# Nanobody designs against ribosome-binding factor A

The target is ribosome-binding factor A from an FCB group bacterium: MPSYRPESVGKAIQVALSEILHTETRDPGLSEVTITAVTMSRDLRTARVYISVMSGSVAQTEALERLMGAISFLRRALAQRVQLRHVPELVFAWDDSITQGARIEQLLNNLNT

The starting binder is a nanobody, numbered sequentially along its chain: QVQLVESGGGLVQAGGSLRLSCAASGIKFPIDLMAWYRQDPGKQRALVARIVTPRSIRYDDSVKGRFTISRDNAKNTVHLQMNSLKPEDTAVYYCNAEFFAYDKEYWGQGTQVTVSS

Structure prediction before any mutation:
């Protein structure tokens, strides 16, 4: 049973989406996409899905376009693998070192307030 | 350090329009979700509209077709275009921002919207 906490739901979705991309897709470009993190809105209706691609395999823009075109398929497959009250909307974003550093820095600043 | 400041509220006649704006400062990371809530006297804040991306927007049923939410990520602002206003829309409207990874949210001080019949 999935947890109600956003962090636990995000981890369950990350595992499920990774399996879906590598086992259920016929698009080789999608099989080269790695899901590096999933973060959830407080109401659990939106999942931000961080992605990367293996070096030299596909252009980042092409991978994102393929993922956007597959959203309905991914949401249906996710519903079959994870017990969710609502299947969240999926919003994709690139996982890069600048984005990660900025997120860590803001967390540290919030502790100082 | 994150601060949200609302503007654009005021008094308007029924059938009129207002555009609410909210500017976020102290931002070092992209804001995941921005939203507008309303609060009636003696009640809890209720969602009016929220936006993650232009393709990920939710509205309360009572405002669909009348209100439009949008955001400008470069300026860290969110807007609520409020058309065909009704006396029932009278409330204090609050801007909200979420950062999913930290389970953090921030609120503005609110702006009064008053719709006279």
């Amino acid at each position: 049973m999935p947890s109600y906490r956003p962090e636990s739901v995000g981890k369950a979705i990350q595992v499920a989406l990774s399996e879906i991309l590598h086992t259920e897709t016929r698009d080789p470009g999608l099989s080269e996409v790695t899901i590096t993190a999933v973060t959830m809105s407080r109401d659990l209706r939106t999942a931000r899905v961080y992605i990367s691609v293996m070096s030299g395999s596909v252009a980042q823009t092409e991978a994102l376009e393929r993922l956007m075109g597959a959203i309905s398929f991914l949401r249906r497959a996710l519903a079959q693998r994870v017990q969710l009250r609502h299947v969240p909307e999926l919003v994709f974003a690139w996982d890069d070192s600048i984005t990660q550093g900025a997120r860590i820095e803001q967390l540290l600043n919030n502790l100082n307030t | 350090q994150v601060q949200l400041v609302e503007s654009g509220g005021g008094l308007v006649q029924a059938g009129g329009s207002l555009r609410l704006s909210c500017a976020a400062s102290g931002i070092k990371f992209p804001i995941d979700l921005m939203a507008w809530y309303r609060q009636d006297p003696g009640k809890q804040r209720a969602l009016v509209a929220r936006i993650v991306t232009p393709r990920s927007i939710r509205y309360d049923d009572s405002v669909k077709g009348r209100f439009t939410i949008s955001r400008d990520n470069a300026k860290n602002t969110v807007h609520l275009q409020m058309n065909s206003l009704k006396p029932e829309d009278t409330a204090v409207y609050y801007c909200n921002a979420e950062f999913f990874a930290y389970d953090k949210e921030y609120w503005g001080q609110g702006t009064q919207v008053t719709v006279s019949s």

Every structure and effect on binding described here comes from a model's prediction and assessment of the interface, and none has been measured.

## CDR2 and CDR3 at the target's strands and loop

The design with p.Val52Glu, p.Asp103Val and p.Lys104Tyr ranks far lower than the parent sequence, which is kept. In the parent, CDR2 Val52 rests on target Thr46 and Val91, CDR3 Asp103 forms a salt bridge with target Arg42, and binder Lys104 only grazes that arginine. The variant has no reliable placement, so the explanation is an inference: it puts charge into a largely nonpolar contact while removing an ion pair.

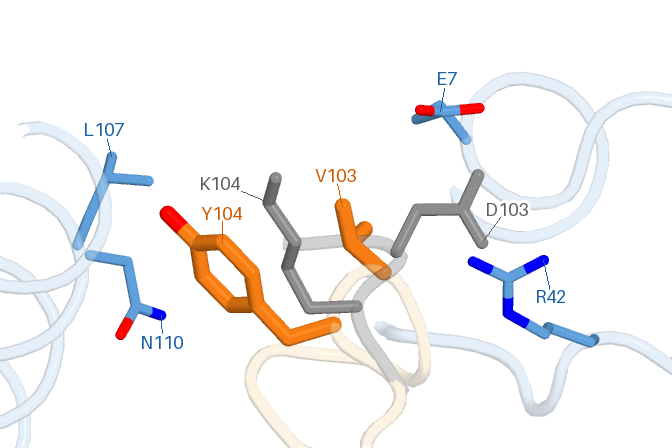
Binder p.Lys104Tyr and p.Asp103Val are overlaid on the parent pose near target Glu7, Arg42, Leu107 and Asn110, with old side chains gray, new ones orange and target residues blue. Dashes in these pictures mark polar contacts in a single prediction; some don't hold up in repeat predictions, and the text doesn't count them.

Combining p.Ser56Ala, p.Arg58Lys and p.Phe100Leu is predicted to be severely damaging. CDR2 Ser56 hydrogen-bonds to target Glu89, which an alanine side chain cannot do, and lysine keeps binder position 58 positive beside target Arg45. CDR3 Phe100 lies across target Thr39, Met40, Ser41 and Arg48, a surface that leucine may cover less well. The model cannot place this variant with confidence.

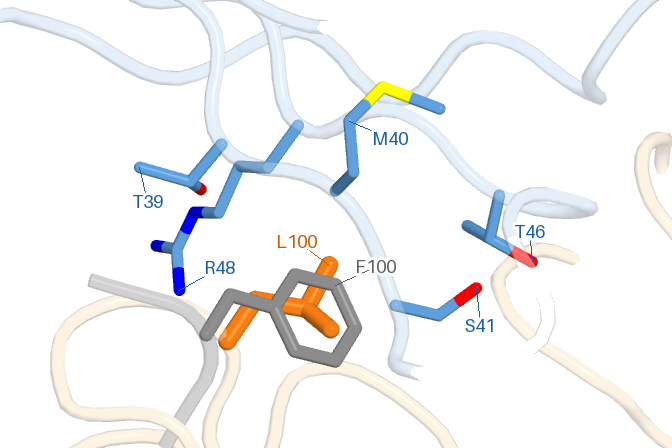
Binder p.Phe100Leu is shown with target Thr39, Met40, Ser41, Thr46 and Arg48.

With p.Phe99Lys, p.Phe100Glu and p.Tyr102Arg, all in CDR3, the design scores far below the parent sequence. Binder Phe99 has no stable target contact and Tyr102 only brushes target Ala102, so losing the Phe100 packing is the most visible cost. Exchanging three aromatic residues for charged ones could also reshape the loop, and no dependable pose emerges.

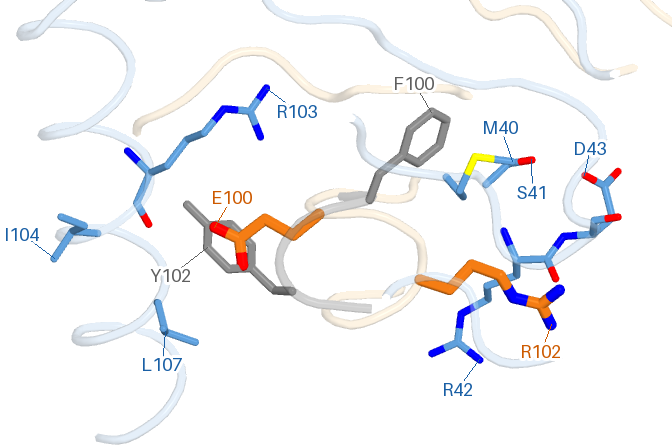
Binder p.Phe100Glu and p.Tyr102Arg are overlaid on the parent pose near target Met40, Ser41, Arg42, Arg103 and Leu107.

## CDR1 and the surface around target Arg48

The CDR1 pair p.Gly26Arg and p.Asp32Glu ranks lower than the parent sequence. Binder Gly26 makes no lasting contact, while Asp32 forms a salt bridge with Arg48 on a target strand. Glutamate retains the charge but reaches further, which may spoil the geometry; losing a flexible glycine could also matter. The variant's orientation is too uncertain to decide.

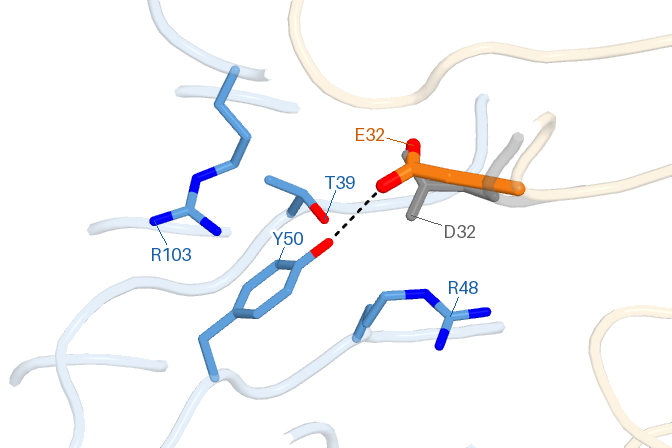
Binder p.Asp32Glu is shown with target Thr39, Arg48, Tyr50 and Arg103.

Introducing p.Asp32Trp and p.Arg55Val is predicted to impair binding greatly. Tryptophan puts a bulky, neutral ring in place of the binder's acidic partner for target Arg48, whereas CDR2 Arg55 has only a glancing contact with target Met68 to lose. The missing salt bridge is the likelier cause, though there is no trustworthy pose to confirm it.

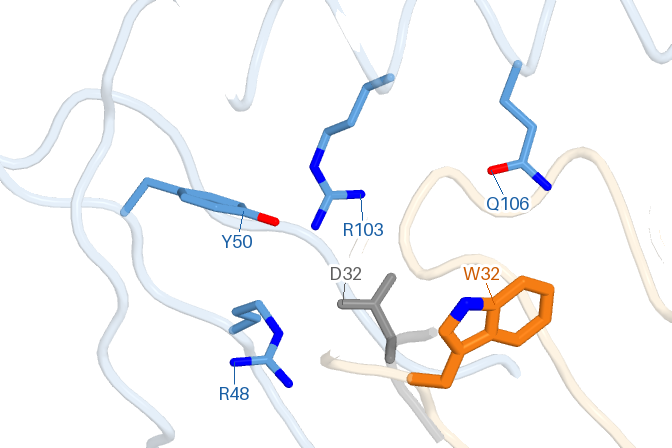
Binder p.Asp32Trp is overlaid on the parent pose near target Arg48, Tyr50, Arg103 and Gln106.

A design carrying p.Gly26Ala, p.Asp32Tyr and p.Tyr102Phe ranks much lower. Binder positions 26 and 102 contribute little direct contact in the parent sequence, but Asp32 again gives up its charge. An aromatic ring can stack against arginine, yet this variant settles into no clear arrangement that would replace the salt bridge to target Arg48.

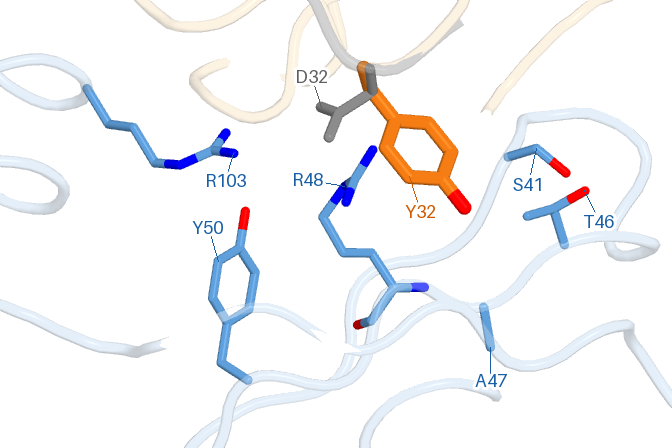
Binder p.Asp32Tyr is overlaid on the parent pose near target Ser41, Thr46, Arg48, Tyr50 and Arg103.

Together, p.Phe29Asp and p.Phe100Met score below the parent sequence. CDR1 Phe29 sits against Ala102 on a target helix, whose methyl group offers nothing to a carboxylate. Methionine keeps binder position 100 hydrophobic but lacks a flat face for the patch from target Thr39 to Ser41. Either loss could explain the poorly defined complex.

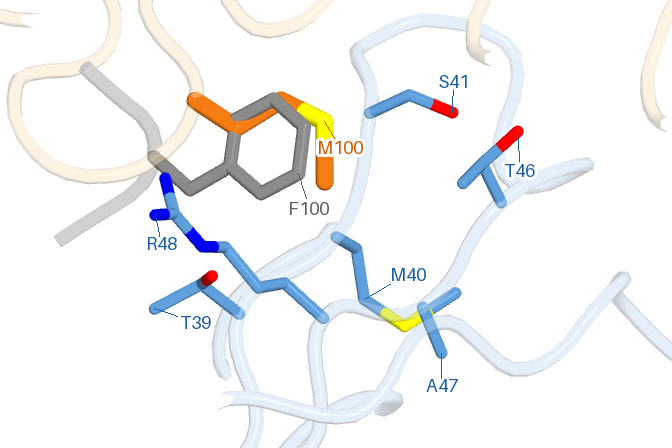
Binder p.Phe100Met is shown with target Thr39, Met40, Ser41, Thr46 and Arg48.

## The target loop from Ser41 to Arg45

The mutations p.Arg55Leu and p.Glu105Gln are predicted to be damaging. Binder Arg55 is marginal to the interface, near target Met68, while CDR3 Glu105 lies against target Arg42. Glutamine has nearly the same shape without the charge, so weaker attraction to that arginine is plausible, although the variant's placement is unresolved.

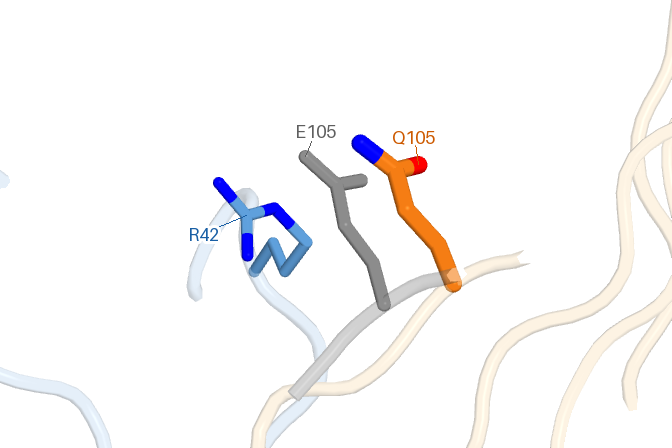
Binder p.Glu105Gln is shown beside target Arg42.

Pairing p.Arg55Ile with p.Glu98Tyr ranks far lower than the parent sequence. CDR3 Glu98 leans on target Arg42 and hydrogen-bonds to its backbone, an arrangement that a larger, uncharged tyrosine is unlikely to reproduce. No convincing pose results. Since every replacement of binder Arg55 accompanies another mutation, its own role remains open despite its faint contact with target Met68.

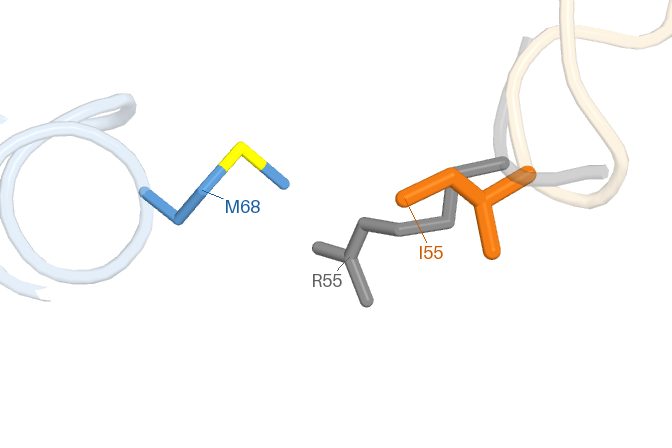
Binder p.Arg55Ile is overlaid on the parent pose beside target Met68.

The design with p.Ser56Asn, p.Phe100Gly and p.Ala101Val scores well below the parent sequence and cannot be positioned reliably. Glycine removes the whole binder Phe100 ring from target Thr39, Met40, Ser41 and Arg48, probably leaving a gap. Asparagine alters the binder's hydrogen-bond partner for target Glu89, and valine modestly enlarges CDR3 Ala101, which only skims target Thr39 and Arg103.

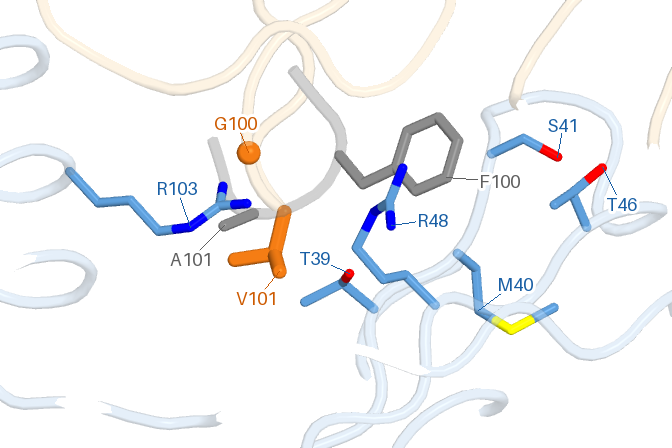
Binder p.Phe100Gly and p.Ala101Val are overlaid on the parent pose near target Thr39, Met40, Ser41, Arg48 and Arg103.

Making p.Arg50Leu, p.Arg58Asp and p.Asp103Ile at once is predicted to be highly damaging. In the parent sequence, CDR2 Arg50 pairs with target Asp43 and hydrogen-bonds to target Thr46. The mutations remove like-charge pairings, binder Arg58 near target Arg45 and binder Asp103 near target Glu7, but also forfeit the salt bridges to target Asp43 and Arg42. Those losses may outweigh any relief, and the docking is uncertain.

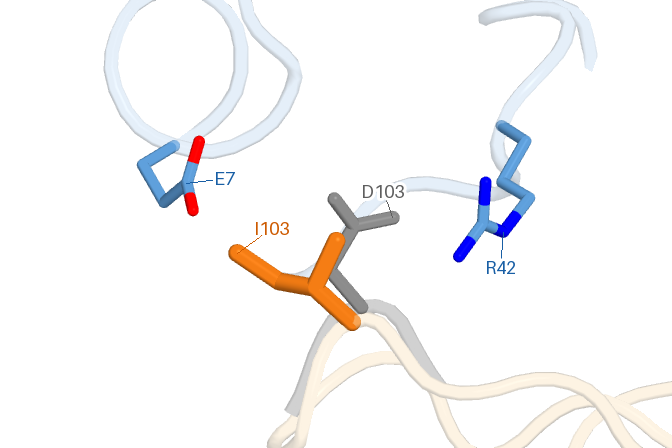
Binder p.Asp103Ile is overlaid on the parent pose near target Glu7 and Arg42.

With p.Glu98Arg and p.Lys104Arg, the design ranks far lower. The mutation at binder position 104 conserves the charge of a residue that scarcely reaches target Arg42. The one at 98 reverses the charge directly against that arginine and removes the acceptor for its backbone hydrogen bond. Repulsion is a reasonable guess, as the model offers no firm pose.

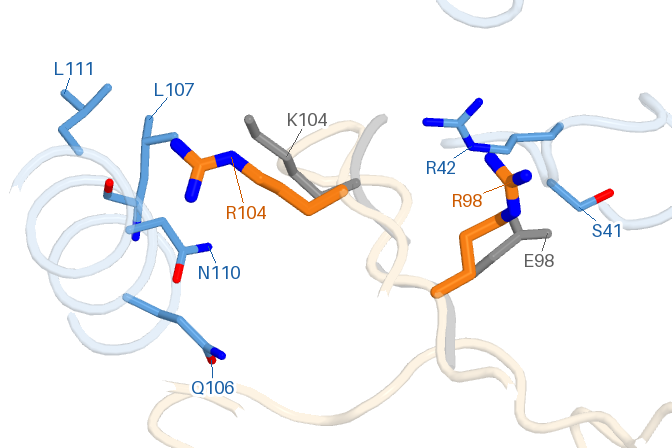
Binder p.Glu98Arg and p.Lys104Arg are overlaid on the parent pose near target Ser41, Arg42, Gln106, Leu107 and Asn110.

## The target's strands and the helix around Ala102

The combination of p.Asp32Glu and p.Val52Ile is predicted to impair binding sharply. Each adds just one carbon, at the binder's salt bridge to target Arg48 and at its contact with target Thr46 and Val91. This design fares worse than the earlier one containing p.Asp32Glu, hinting at limited room around binder position 52, but that design also carries p.Gly26Arg and neither has a secure pose.

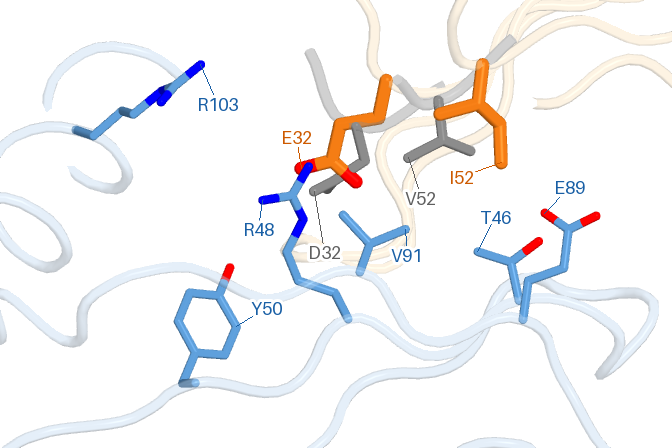
Binder p.Val52Ile and p.Asp32Glu are shown with target Thr46, Arg48, Tyr50, Glu89 and Val91.

A design with p.Asp32Ile, p.Arg50Tyr and p.Ser56Gly scores far below the parent sequence. It gives up the binder's salt bridges to target Arg48 and Asp43, along with the serine hydroxyl that bonds to target Glu89. Losing these polar anchors together probably explains why no definite complex is predicted.

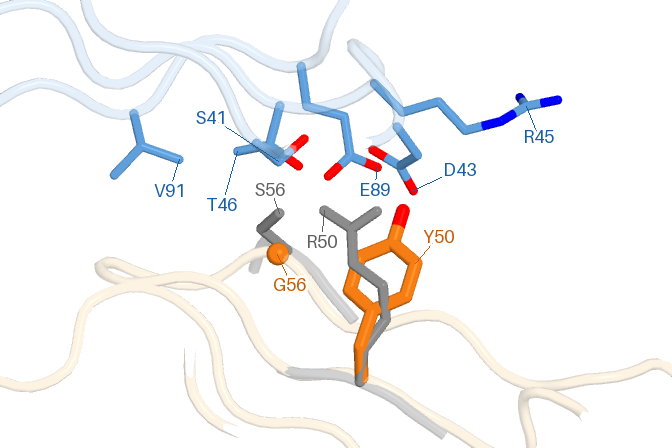
Binder p.Arg50Tyr and p.Ser56Gly are overlaid on the parent pose near target Asp43, Arg45, Thr46, Glu89 and Val91.

The set p.Phe29Tyr, p.Val52Asp and p.Tyr102Glu ranks much lower, leaving the starting binder as the parent sequence. Binder position 29 keeps a ring for target Ala102, and Tyr102 has little contact to lose. Aspartate at binder position 52, like glutamate before it, seems ill suited to target Thr46 and Val91, particularly with target Glu89 nearby. The variant's own contacts cannot be established.

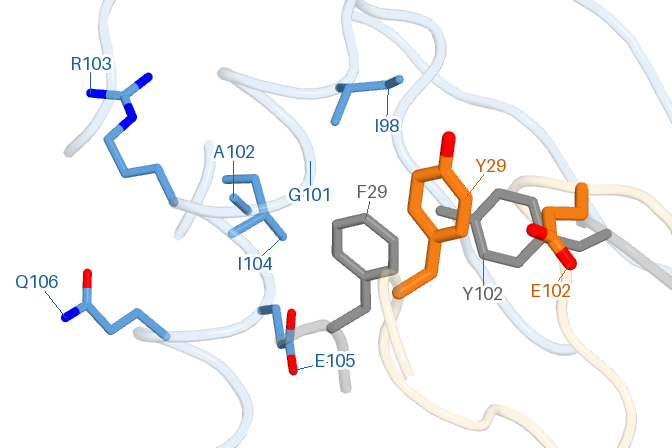
Binder p.Phe29Tyr and p.Tyr102Glu are shown with target Ile98, Gly101, Ala102, Arg103, Glu105 and Gln106.

Introducing p.Phe29Met and p.Ala101Trp is predicted to be strongly advantageous, and this design becomes the parent sequence. Binder Met29 keeps the contact with target Ala102. Where binder Ala101 hardly met the target, Trp101 packs against target Ala37, Thr39 and Tyr50 on the strands and Thr99, Ala102, Arg103 and Gln106 on the helix. It also hydrogen-bonds to Tyr50 and makes a backbone hydrogen bond with Gln106. The indole appears to fill the space between strands and helix, making it the likelier source of the gain, though neither mutation is tested alone.

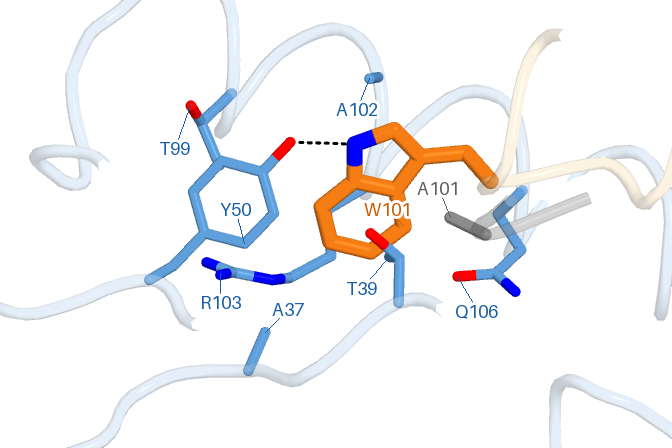
Binder p.Ala101Trp is shown with target Ala37, Thr39, Tyr50, Thr99, Ala102, Arg103 and Gln106.

Adding p.Met29Trp, p.Tyr102Phe and p.Asp103Asn gives a design that scores far below this new parent sequence, and it is set aside. In the parent, binder Met29 touches target Ala102, and binder Tyr102 now packs against and hydrogen-bonds to target Glu105. Phenylalanine lacks the hydroxyl, while asparagine cannot keep the binder Asp103 salt bridge to target Arg42. Without a credible pose, the drop cannot be assigned to any one mutation.

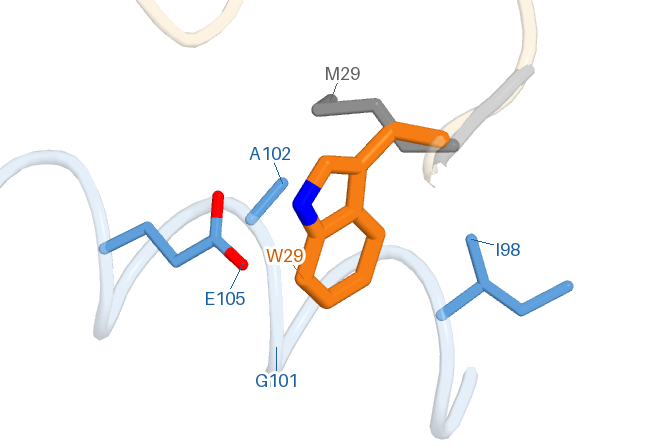
Binder p.Met29Trp is overlaid on the parent pose near target Ile98, Gly101, Ala102 and Glu105.

Applied to the same parent sequence, p.Met29Trp, p.Ser56Val and p.Asp103Asn are predicted to improve binding greatly, and all are carried forward. Binder Trp29 spreads along the helix over target Ile98, Gly101, Ala102 and Glu105, hydrogen-bonding to that glutamate, which also gains a salt bridge from binder Lys28. Binder Val56 trades a hydrogen bond to target Glu89 for packing on Glu89 and Val91. Binder Asn103 loses the salt bridge to target Arg42 but retains the backbone hydrogen bond and packs against both Arg42 and target Pro6.

Trp29 and Asn103 also occur in the preceding design, so the contrast lies in keeping binder Tyr102, gaining Val56, or both. Tyr102 now rests on target Gln106 and Leu107, so its earlier hydrogen bond does not appear essential.

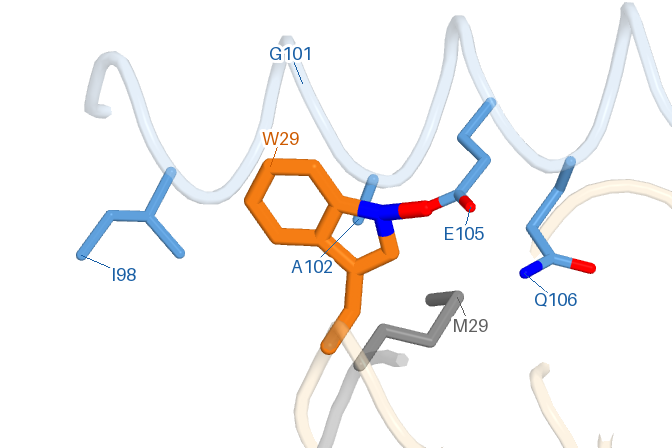
Binder p.Met29Trp is shown with target Ile98, Gly101, Ala102, Glu105 and Gln106.

## The interface as a whole

The best design carries p.Phe29Trp, p.Ser56Val, p.Ala101Trp and p.Asp103Asn relative to the start, ranks far higher than it, and has a confidently predicted interface: QVQLVESGGGLVQAGGSLRLSCAASGIKWPIDLMAWYRQDPGKQRALVARIVTPRVIRYDDSVKGRFTISRDNAKNTVHLQMNSLKPEDTAVYYCNAEFFWYNKEYWGQGTQVTVSS

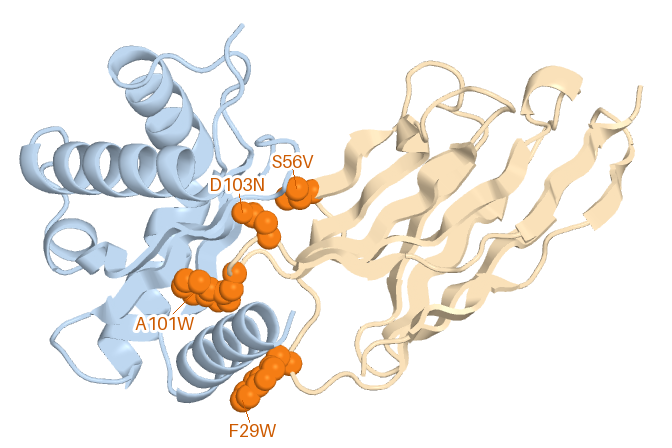
The final complex is shown with the target pale blue, the binder pale orange and the side chains that differ from the start as orange spheres.

The predictions favor large aromatic side chains at three binder positions: Trp101 between the target's strands and helix, Trp29 along the helix near target Ala102, and Phe100 over target Thr39 to Ser41. Compact nonpolar residues, valine at binder positions 52 and 56, suit the strand surface formed by target Thr46, Glu89 and Val91.

Around this packing, they favor complementary charges: binder Asp32 for target Arg48, binder Arg50 for target Asp43, binder Glu98 and Glu105 for target Arg42, and binder Lys28 for target Glu105. Binder position 103 can be neutral asparagine in this setting, with its backbone hydrogen bond intact.

The predictions argue against acids at binder positions 29 and 52, a positive charge at 98, and replacing Asp32, Arg50, Phe100 or Tyr102, even conservatively where that is tried. These cautions all rest on designs with several mutations, so they are firmer for the combinations than for any single residue.